Researcher: The target is a TIGR02453 family protein from Eubacteriales: MFEGFSGATVDFMWGIRFNNEKSWFEAHKEEYLTHFQRPMKALANEVYDRFLDKHPDLDLVCKVSRIYRDARRLFGRGPYKDHLWLSLVRPHVEPGSEPVFWFELEPEGWSCGMGFWMAPAVTMAKLRARMDRDPKPMEQLARRLNKQDQFILEGEDYKRPKAAPSPLLQPWYSKKSFALSHSAPHQELLWSHDLADTLVDSFEFLLPYYQYILSLSGDPDPRQA

The starting nanobody, numbered sequentially like the target, is: EVQLLESGGGEVQPGGSLRLSCAASGFDVKNASTSWYRQAPGKQREWVSTIKQNGVALYAESVKGRFTISRDNAKNTLYLQMSSLRAEDTAVYYCATQLGTFGLGPDDPYMYWGQGTLVTVKP

Co-folded model of the target and the binder:
């Protein structure tokens, strides 16, 4: 059961960021395990179990990031990450091909959300074609997002975006990729079980967007018509 | 290649203001999480402020309410507006960036650093 992160979690993250070497990590490994790795795993397991109990038809698995960097991609950095994340993803799909749910804890603060790091071009083309053909479902989702201020539509826009079917849809229509994200500083929420409740509620809020995006897979590729 | 160049440092009286700039090249600041750090002589480098890719600004408690981070995407430049400056704000200020967003991208963001600009708050 997840009981919260702590100030020791944050101290470790700043510590490894500025002392990113094996000797420091090994000297502080127990702090890492006790205050970062195990709590992250506990959070991931609880959020996964509670979310999938409500939605047993979702074919998701839970992943927790490793502290070790890819040795081929160090580029003058040390061998350790200074932040960790958990994600809920479908298994056996090409990485990056579908949106994911995430929570990330970093030295500066935390984030959570649902979306893509870099969406496939075909997915975004299908989304735009869907909006052209039948704008109302996405307009409902856009209005729902616009009625709250916790999650923000983020992502890189096309330099010369085409006009959307309505002004309401233009932010979505303009995206090369997107995520719905919440970012915040470290706060009391992180130090208690309440974080798990917040993440389950957050993923529940985001689920209609996730399902709508997944529903695009059956659409014809508009670039090949 | 990623490059960051800080400017705008100088001497200031207590209670005064300065605006630091960080000119970026090799990436777009709108697509990055970009930060200010500072290091006083003989002390460990410390985090000051971050502007996230989505525009959310985060601040260390020691500067909250006195410093404002911002960016100008057209000029590809990050700013730190400092006001109500104190002697303990004296440091070399560094701009830093991480490219990447969340858990499914490339393993983790790269951290790149500028060379720093000196801010001196006179006693």
């Amino acid at each position: 059961m997840f009981e919260g992160f702590s100030g020791a979690t944050v101290d470790f993250m700043w510590g490894i960021r500025f002392n990113n070497e094996k000797s420091w990590f090994e000297a502080h490994k127990e702090e890492y395990l006790t205050h970062f790795q195990r709590p992250m795993k506990a959070l991931a397991n609880e959020v996964y179990d509670r979310f999938l109990d409500k939605h047993p038809d979702l074919d998701l698995v839970c992943k927790v990031s490793r502290i070790y960097r890819d040795a081929r991609r160090l580029f003058g950095r040390g061998p350790y990450k200074d932040h960790l994340w958990l994600s809920l993803v479908r298994p056996h799909v090409e990485p990056g091909s579908e949106p994911v749910f995430w929570f990330e804890l970093e030295p500066e603060g935390w984030s959570c959300g649902m979306g893509f790091w870099m969406a496939p071009a075909v997915t975004m083309a299908k989304l735009r074609a869907r909006m052209d053909r039948d704008p109302k479902p996405m307009e409902q989702l856009a209005r729902r997002l616009n009625k709250q201020d916790q999650f923000i539509l983020e992502g890189e826009d096309y330099k010369r975006p085409k006009a959307a079917p309505s002004p309401l849809l233009q932010p979505w229509y303009s995206k090369k990729s997107f995520a719905l994200s919440h970012s915040a500083p470290h706060q009391e929420l992180l130090w208690s079980h309440d974080l798990a409740d917040t993440l389950v509620d957050s993923f529940e809020f985001l689920l209609p967007y996730y399902q709508y995006i997944l529903s695009l897979s059956g659409d014809p590729d508009p670039r090949q018509a | 290649e990623v490059q960051l160049l800080e400017s705008g440092g100088g001497e200031v009286q207590p209670g005064g203001s300065l605006r630091l700039s960080c000119a970026a090249s090799g990436f777009d600041v709108k697509n990055a999480s970009t930060s200010w750090y500072r290091q006083a002589p003989g002390k460990q480098r410390e985090w000051v402020s971050t502007i996230k890719q989505n525009g959310v600004a985060l601040y260390a408690e020691s500067v909250k309410g006195r410093f404002t981070i911002s960016r100008d995407n057209a000029k590809n430049t990050l700013y730190l507006q400092m006001s109500s400056l104190r002697a303990e704000d004296t440091a070399v200020y560094y701009c830093a960036t991480q490219l990447g967003t969340f858990g499914l991208g490339p393993d983790d963001p790269y951290m790149y650093w500028g060379q720093g600009t000196l801010v001196t708050v006179k006693p």

Modeller: All structures and binding outcomes here are computed rather than measured.

Researcher: Consider N54->Y in the binder's CDR2. Does it raise, lower or preserve binding?

Modeller: It lowers predicted binding sharply. N54 hydrogen-bonds to target E154, S181 and S183, while the variant has no reliable placement. Tyrosine is probably too large for that polar cluster.

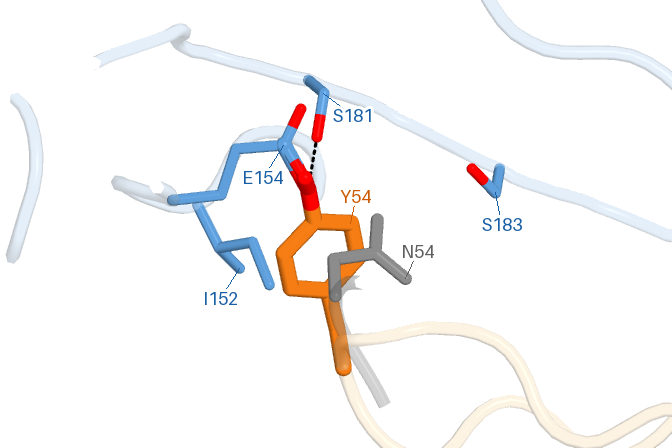
N54->Y is shown near target I152, E154, S181 and S183, with the old side chain gray, the new orange and target residues blue. Each close-up shows one of several predicted models, with close polar atoms joined by dashes; some don't hold up in repeat predictions, and the text doesn't count them.

Researcher: Give me a call on N54->P: keep, cut or indifferent?

Modeller: Cut; modelled binding is far worse, with no trustworthy pose. Proline also removes the amide, suggesting that asparagine's hydrogen bonds matter as well as its size.

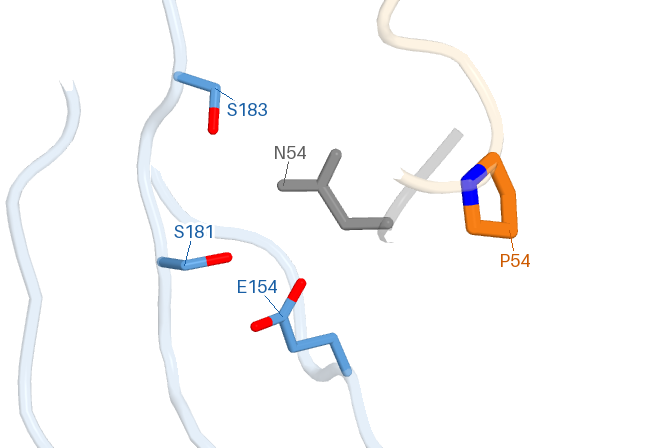
N54->P is overlaid on the earlier pose beside target E154, S181 and S183.

Researcher: Would P109->E, in CDR3, be preferred over the current lead?

Modeller: No, the starting design is predicted to bind far better. P109's backbone hydrogen-bonds to target R77. The variant's contacts are uncertain, but glutamate may loosen a turn that proline holds in place.

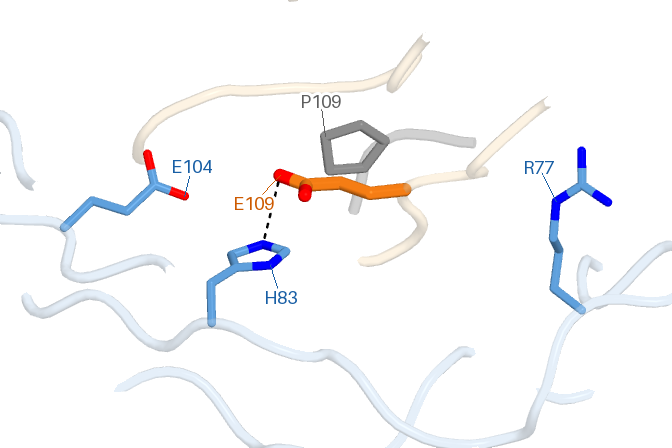
P109->E is shown with target R77, H83 and E104.

Researcher: After L58->Y in CDR2, does the nanobody bind more or less avidly?

Modeller: Much less avidly, the prediction suggests. L58 rests against target E108, A184 and P185. No dependable pose emerges with tyrosine, whose ring may not fit there.

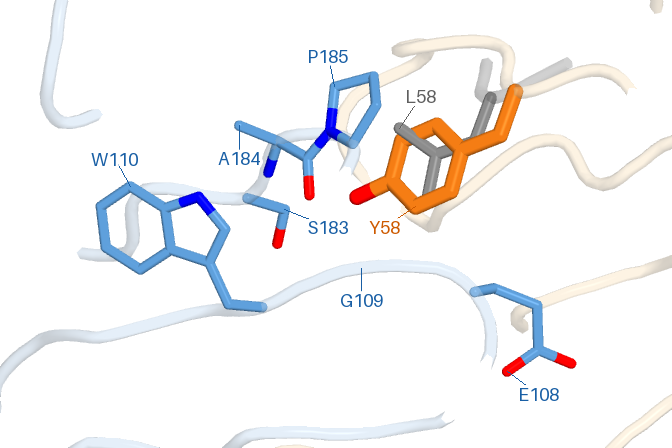
L58->Y is shown with target E108, S183, A184 and P185.

Researcher: Claim: D108->H in CDR3 makes a better binder than the current lead. Agree or disagree?

Modeller: Disagree; it is predicted to bind worse. D108 forms salt bridges with target R69 and R77 and lies against K81. Histidine only grazes the arginines. Binder G103 gains a backbone hydrogen bond to target E104, apparently too little to offset the lost charge pairing.

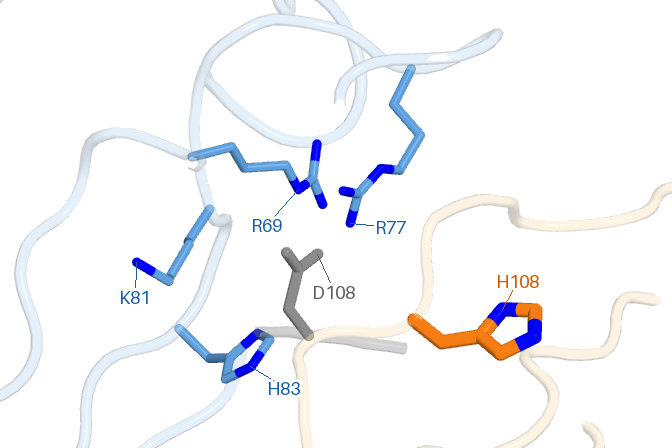
D108->H is shown with target R69, R77, K81 and H83.

Researcher: Pick the word for binding with D108->Y and Y110->D together: stronger or weaker?

Modeller: Weaker, as modelled. Y108 trades the salt bridges for contact with target H83 and W117. D110 still meets target F75 and R77, as Y110 does, and binder L104 gains target F116 and W117. The missing bridges are a plausible cause, though neither swap is isolated.

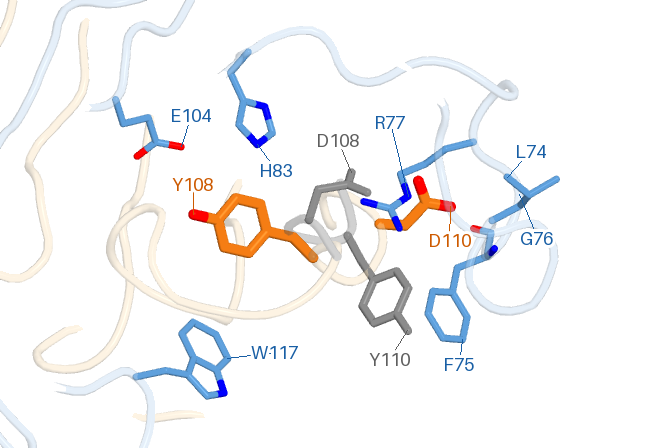
D108->Y and Y110->D are shown with target F75, R77, H83 and W117.

Researcher: Consider T50->H in CDR2 with G103->L in CDR3. Does binding rise, fall or hold?

Modeller: Predicted binding falls steeply, leaving no credible pose. T50 only brushes target E108, while G103's backbone hydrogen-bonds to target W85. Either larger side chain could crowd the interface, and leucine may also restrict a bend that glycine allows.

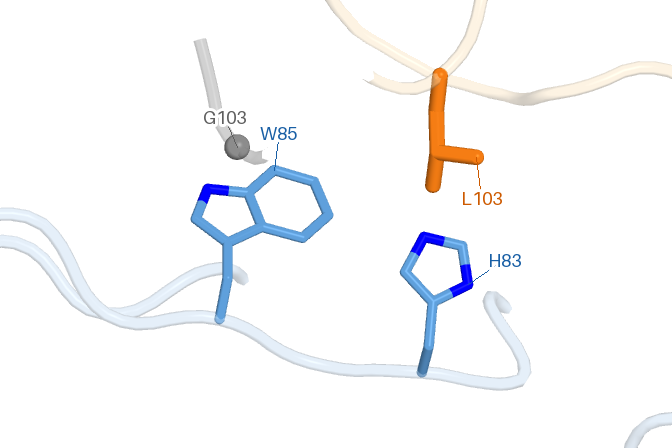
G103->L is overlaid on the earlier pose beside target H83 and W85.

Researcher: Your call on N54->Y with G103->M: keep, cut or indifferent?

Modeller: Cut; computed binding is far worse and the placement is unresolved. The swaps alter residues bonded to target E154, S181, S183 and W85. N54->Y alone already fares badly, so this says little about methionine.

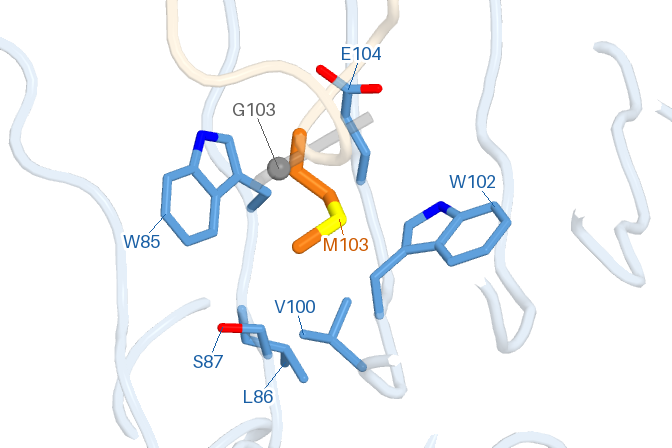
G103->M is shown with target W85, V100, W102 and E104.

Researcher: Would N31->K in CDR1 with F102->M in CDR3 be preferred over the current lead?

Modeller: No, the lead is expected to bind far better. N31 skims target E156, and F102 sits against target W102, G115, F116 and W117. This design cannot be placed reliably, so the contacts don't show which swap is responsible.

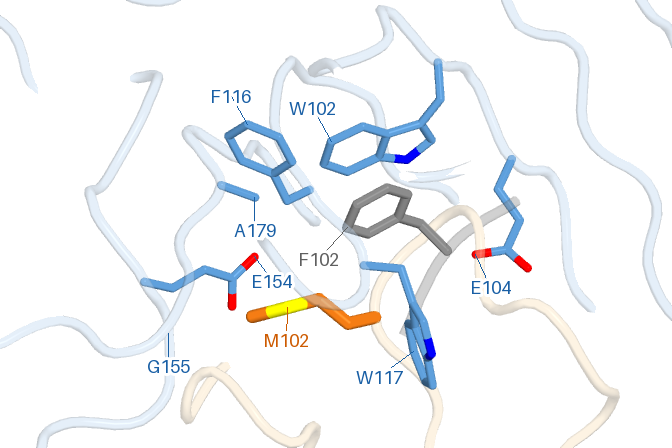
F102->M is shown with target W102, F116, W117 and E154.

Researcher: After D107->Y in CDR3, is binding more or less avid?

Modeller: More avid, by prediction, so this becomes the current lead. D107 hardly reaches target R73, whereas tyrosine settles against target W117, probably a more useful pairing of aromatic surfaces. Binder F102 also gains contact with target E154, while binder D108 loses target K81.

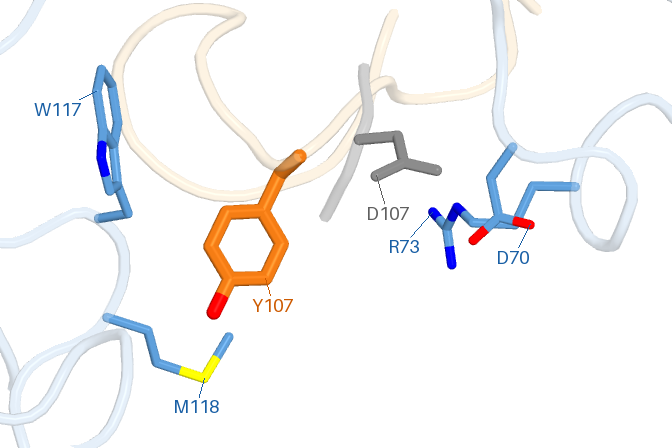
D107->Y is shown with target D70, R73, W117 and M118.

Researcher: Claim: adding L104->A and D108->I in CDR3 improves on that lead. Agree or disagree?

Modeller: Disagree; modelled binding is far worse, without a convincing pose. In the lead, L104 touches target H83 and E106, and its backbone hydrogen-bonds to H83 and E104. Binder D108 bridges target R69 and R77. Alanine offers less surface and isoleucine has no charge, so either could contribute.

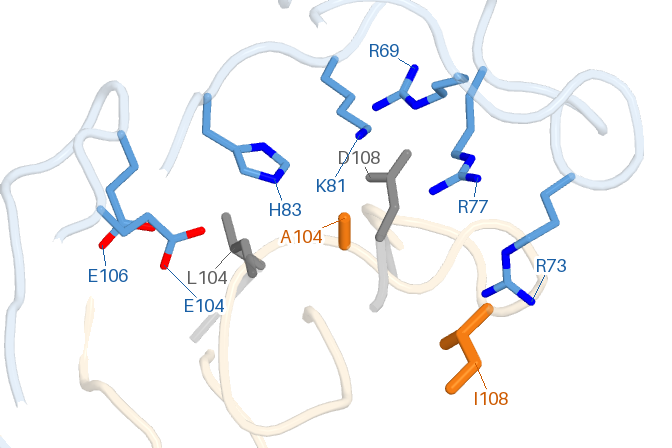
L104->A and D108->I are overlaid on the earlier pose beside target R69, R77, H83 and E106.

Researcher: Pick the word for F102->T with Y110->P: stronger or weaker?

Modeller: Stronger in the prediction, and both join Y107 in the current lead. F102's contacts with target E154 and A179 give way to threonine's faint ones with target E104 and W117. Position 110 shifts from target R77 to F75. Binder Y107 gains target R73 and F75, while binder N54 loses its hydrogen bond to target E154. These exchanges don't clearly explain the gain; the pair may reshape CDR3 favorably.

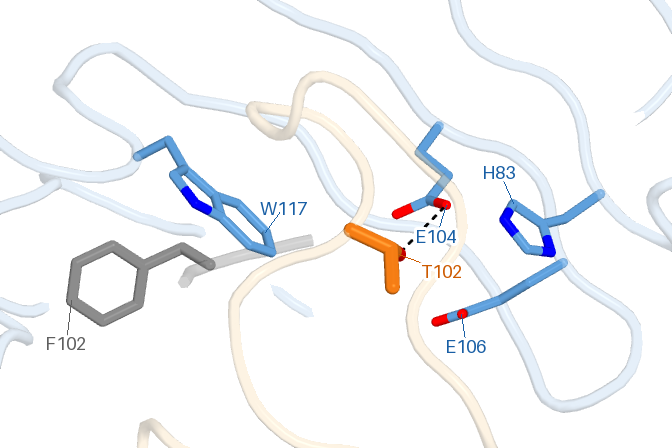
F102->T is shown near target H83, E104, E106 and W117, with the old binder overlaid on the new pose.

Researcher: Consider A32->S in CDR1 with L104->W. Does that raise, lower or preserve binding?

Modeller: It roughly preserves predicted binding, so the lead stands. Position 32 makes no consistent contact either way. L104 lies against target V100 and W102; tryptophan adds target W85, E104 and W117, plus a backbone hydrogen bond to E104. Binder N54 regains its bond to target E154, but binder Y107 loses target F75. The broader contact brings no evident benefit.

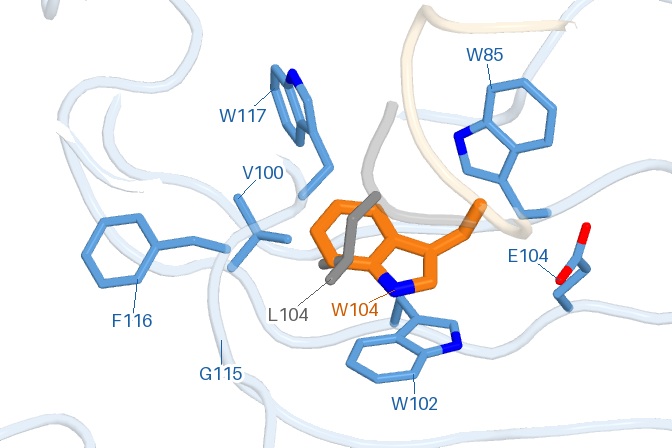
L104->W is shown with target W85, V100, W102, E104 and W117.

Researcher: Give me a call on G100->R with Y107->K, both in CDR3: keep, cut or indifferent?

Modeller: Keep; predicted binding improves. G100 scarcely meets target W117, whereas arginine forms a salt bridge with target E104. Position 107 leaves target R73 and F75 to lie against W85. Binder Q53 gains a hydrogen bond to target E154, and binder T102 now touches E154 and hydrogen-bonds to target F116's backbone. Binder N31 loses target E156. Positive charge plausibly suits this acidic, aromatic patch, but neither swap can take sole credit.

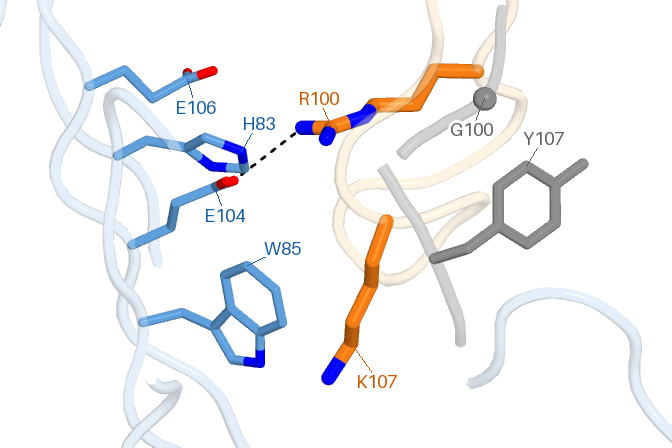
G100->R and Y107->K are shown near target H83, W85, E104 and E106, with the old binder overlaid on the new pose.

Researcher: Which design is best overall?

Modeller: That last one, predicted to bind far better than the start. Relative to the start it carries G100->R, F102->T, D107->K and Y110->P: EVQLLESGGGEVQPGGSLRLSCAASGFDVKNASTSWYRQAPGKQREWVSTIKQNGVALYAESVKGRFTISRDNAKNTLYLQMSSLRAEDTAVYYCATQLRTTGLGPKDPPMYWGQGTLVTVKP

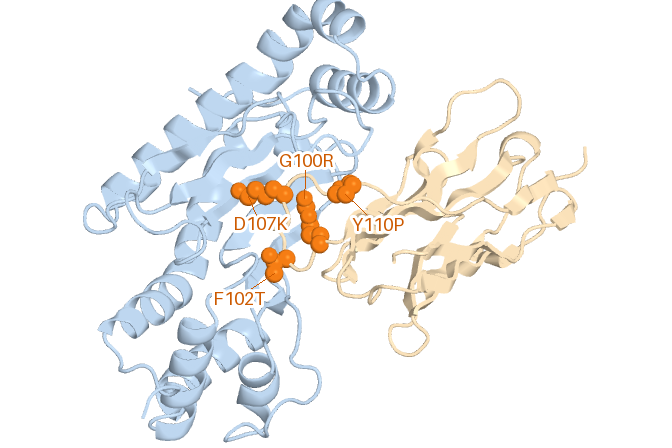
The final complex is shown with the target pale blue, the binder pale orange and side chains that differ from the start as orange spheres.

Researcher: What does this target want from a binder?

Modeller: In CDR2, the predictions favor a small amide at 54 for target S181 and S183, and a leucine at 58 against target E108, A184 and P185. In CDR3, they favor an acid at 108 for target R69 and R77, followed by proline at 109.

The best design also has arginine at 100 for target E104 and lysine at 107 against target W85, along with threonine at 102 for target F116's backbone and proline at 110 against target F75. These are supported only as pairs, and tyrosine at 107 also outranks aspartate. Leucine at 104 appears sufficient for the hydrophobic patch around target V100, W102 and W117.

Binder Y37 and W47 cover target W14, and binder K30 and K52 pair with target D157 and E106 respectively, though no swap tests these.

The predictions argue against tyrosine or proline at 54, tyrosine at 58, glutamate at 109 and removing the charge at 108. Bulky replacements for G103 also appear in poorly ranked designs, but only alongside other swaps.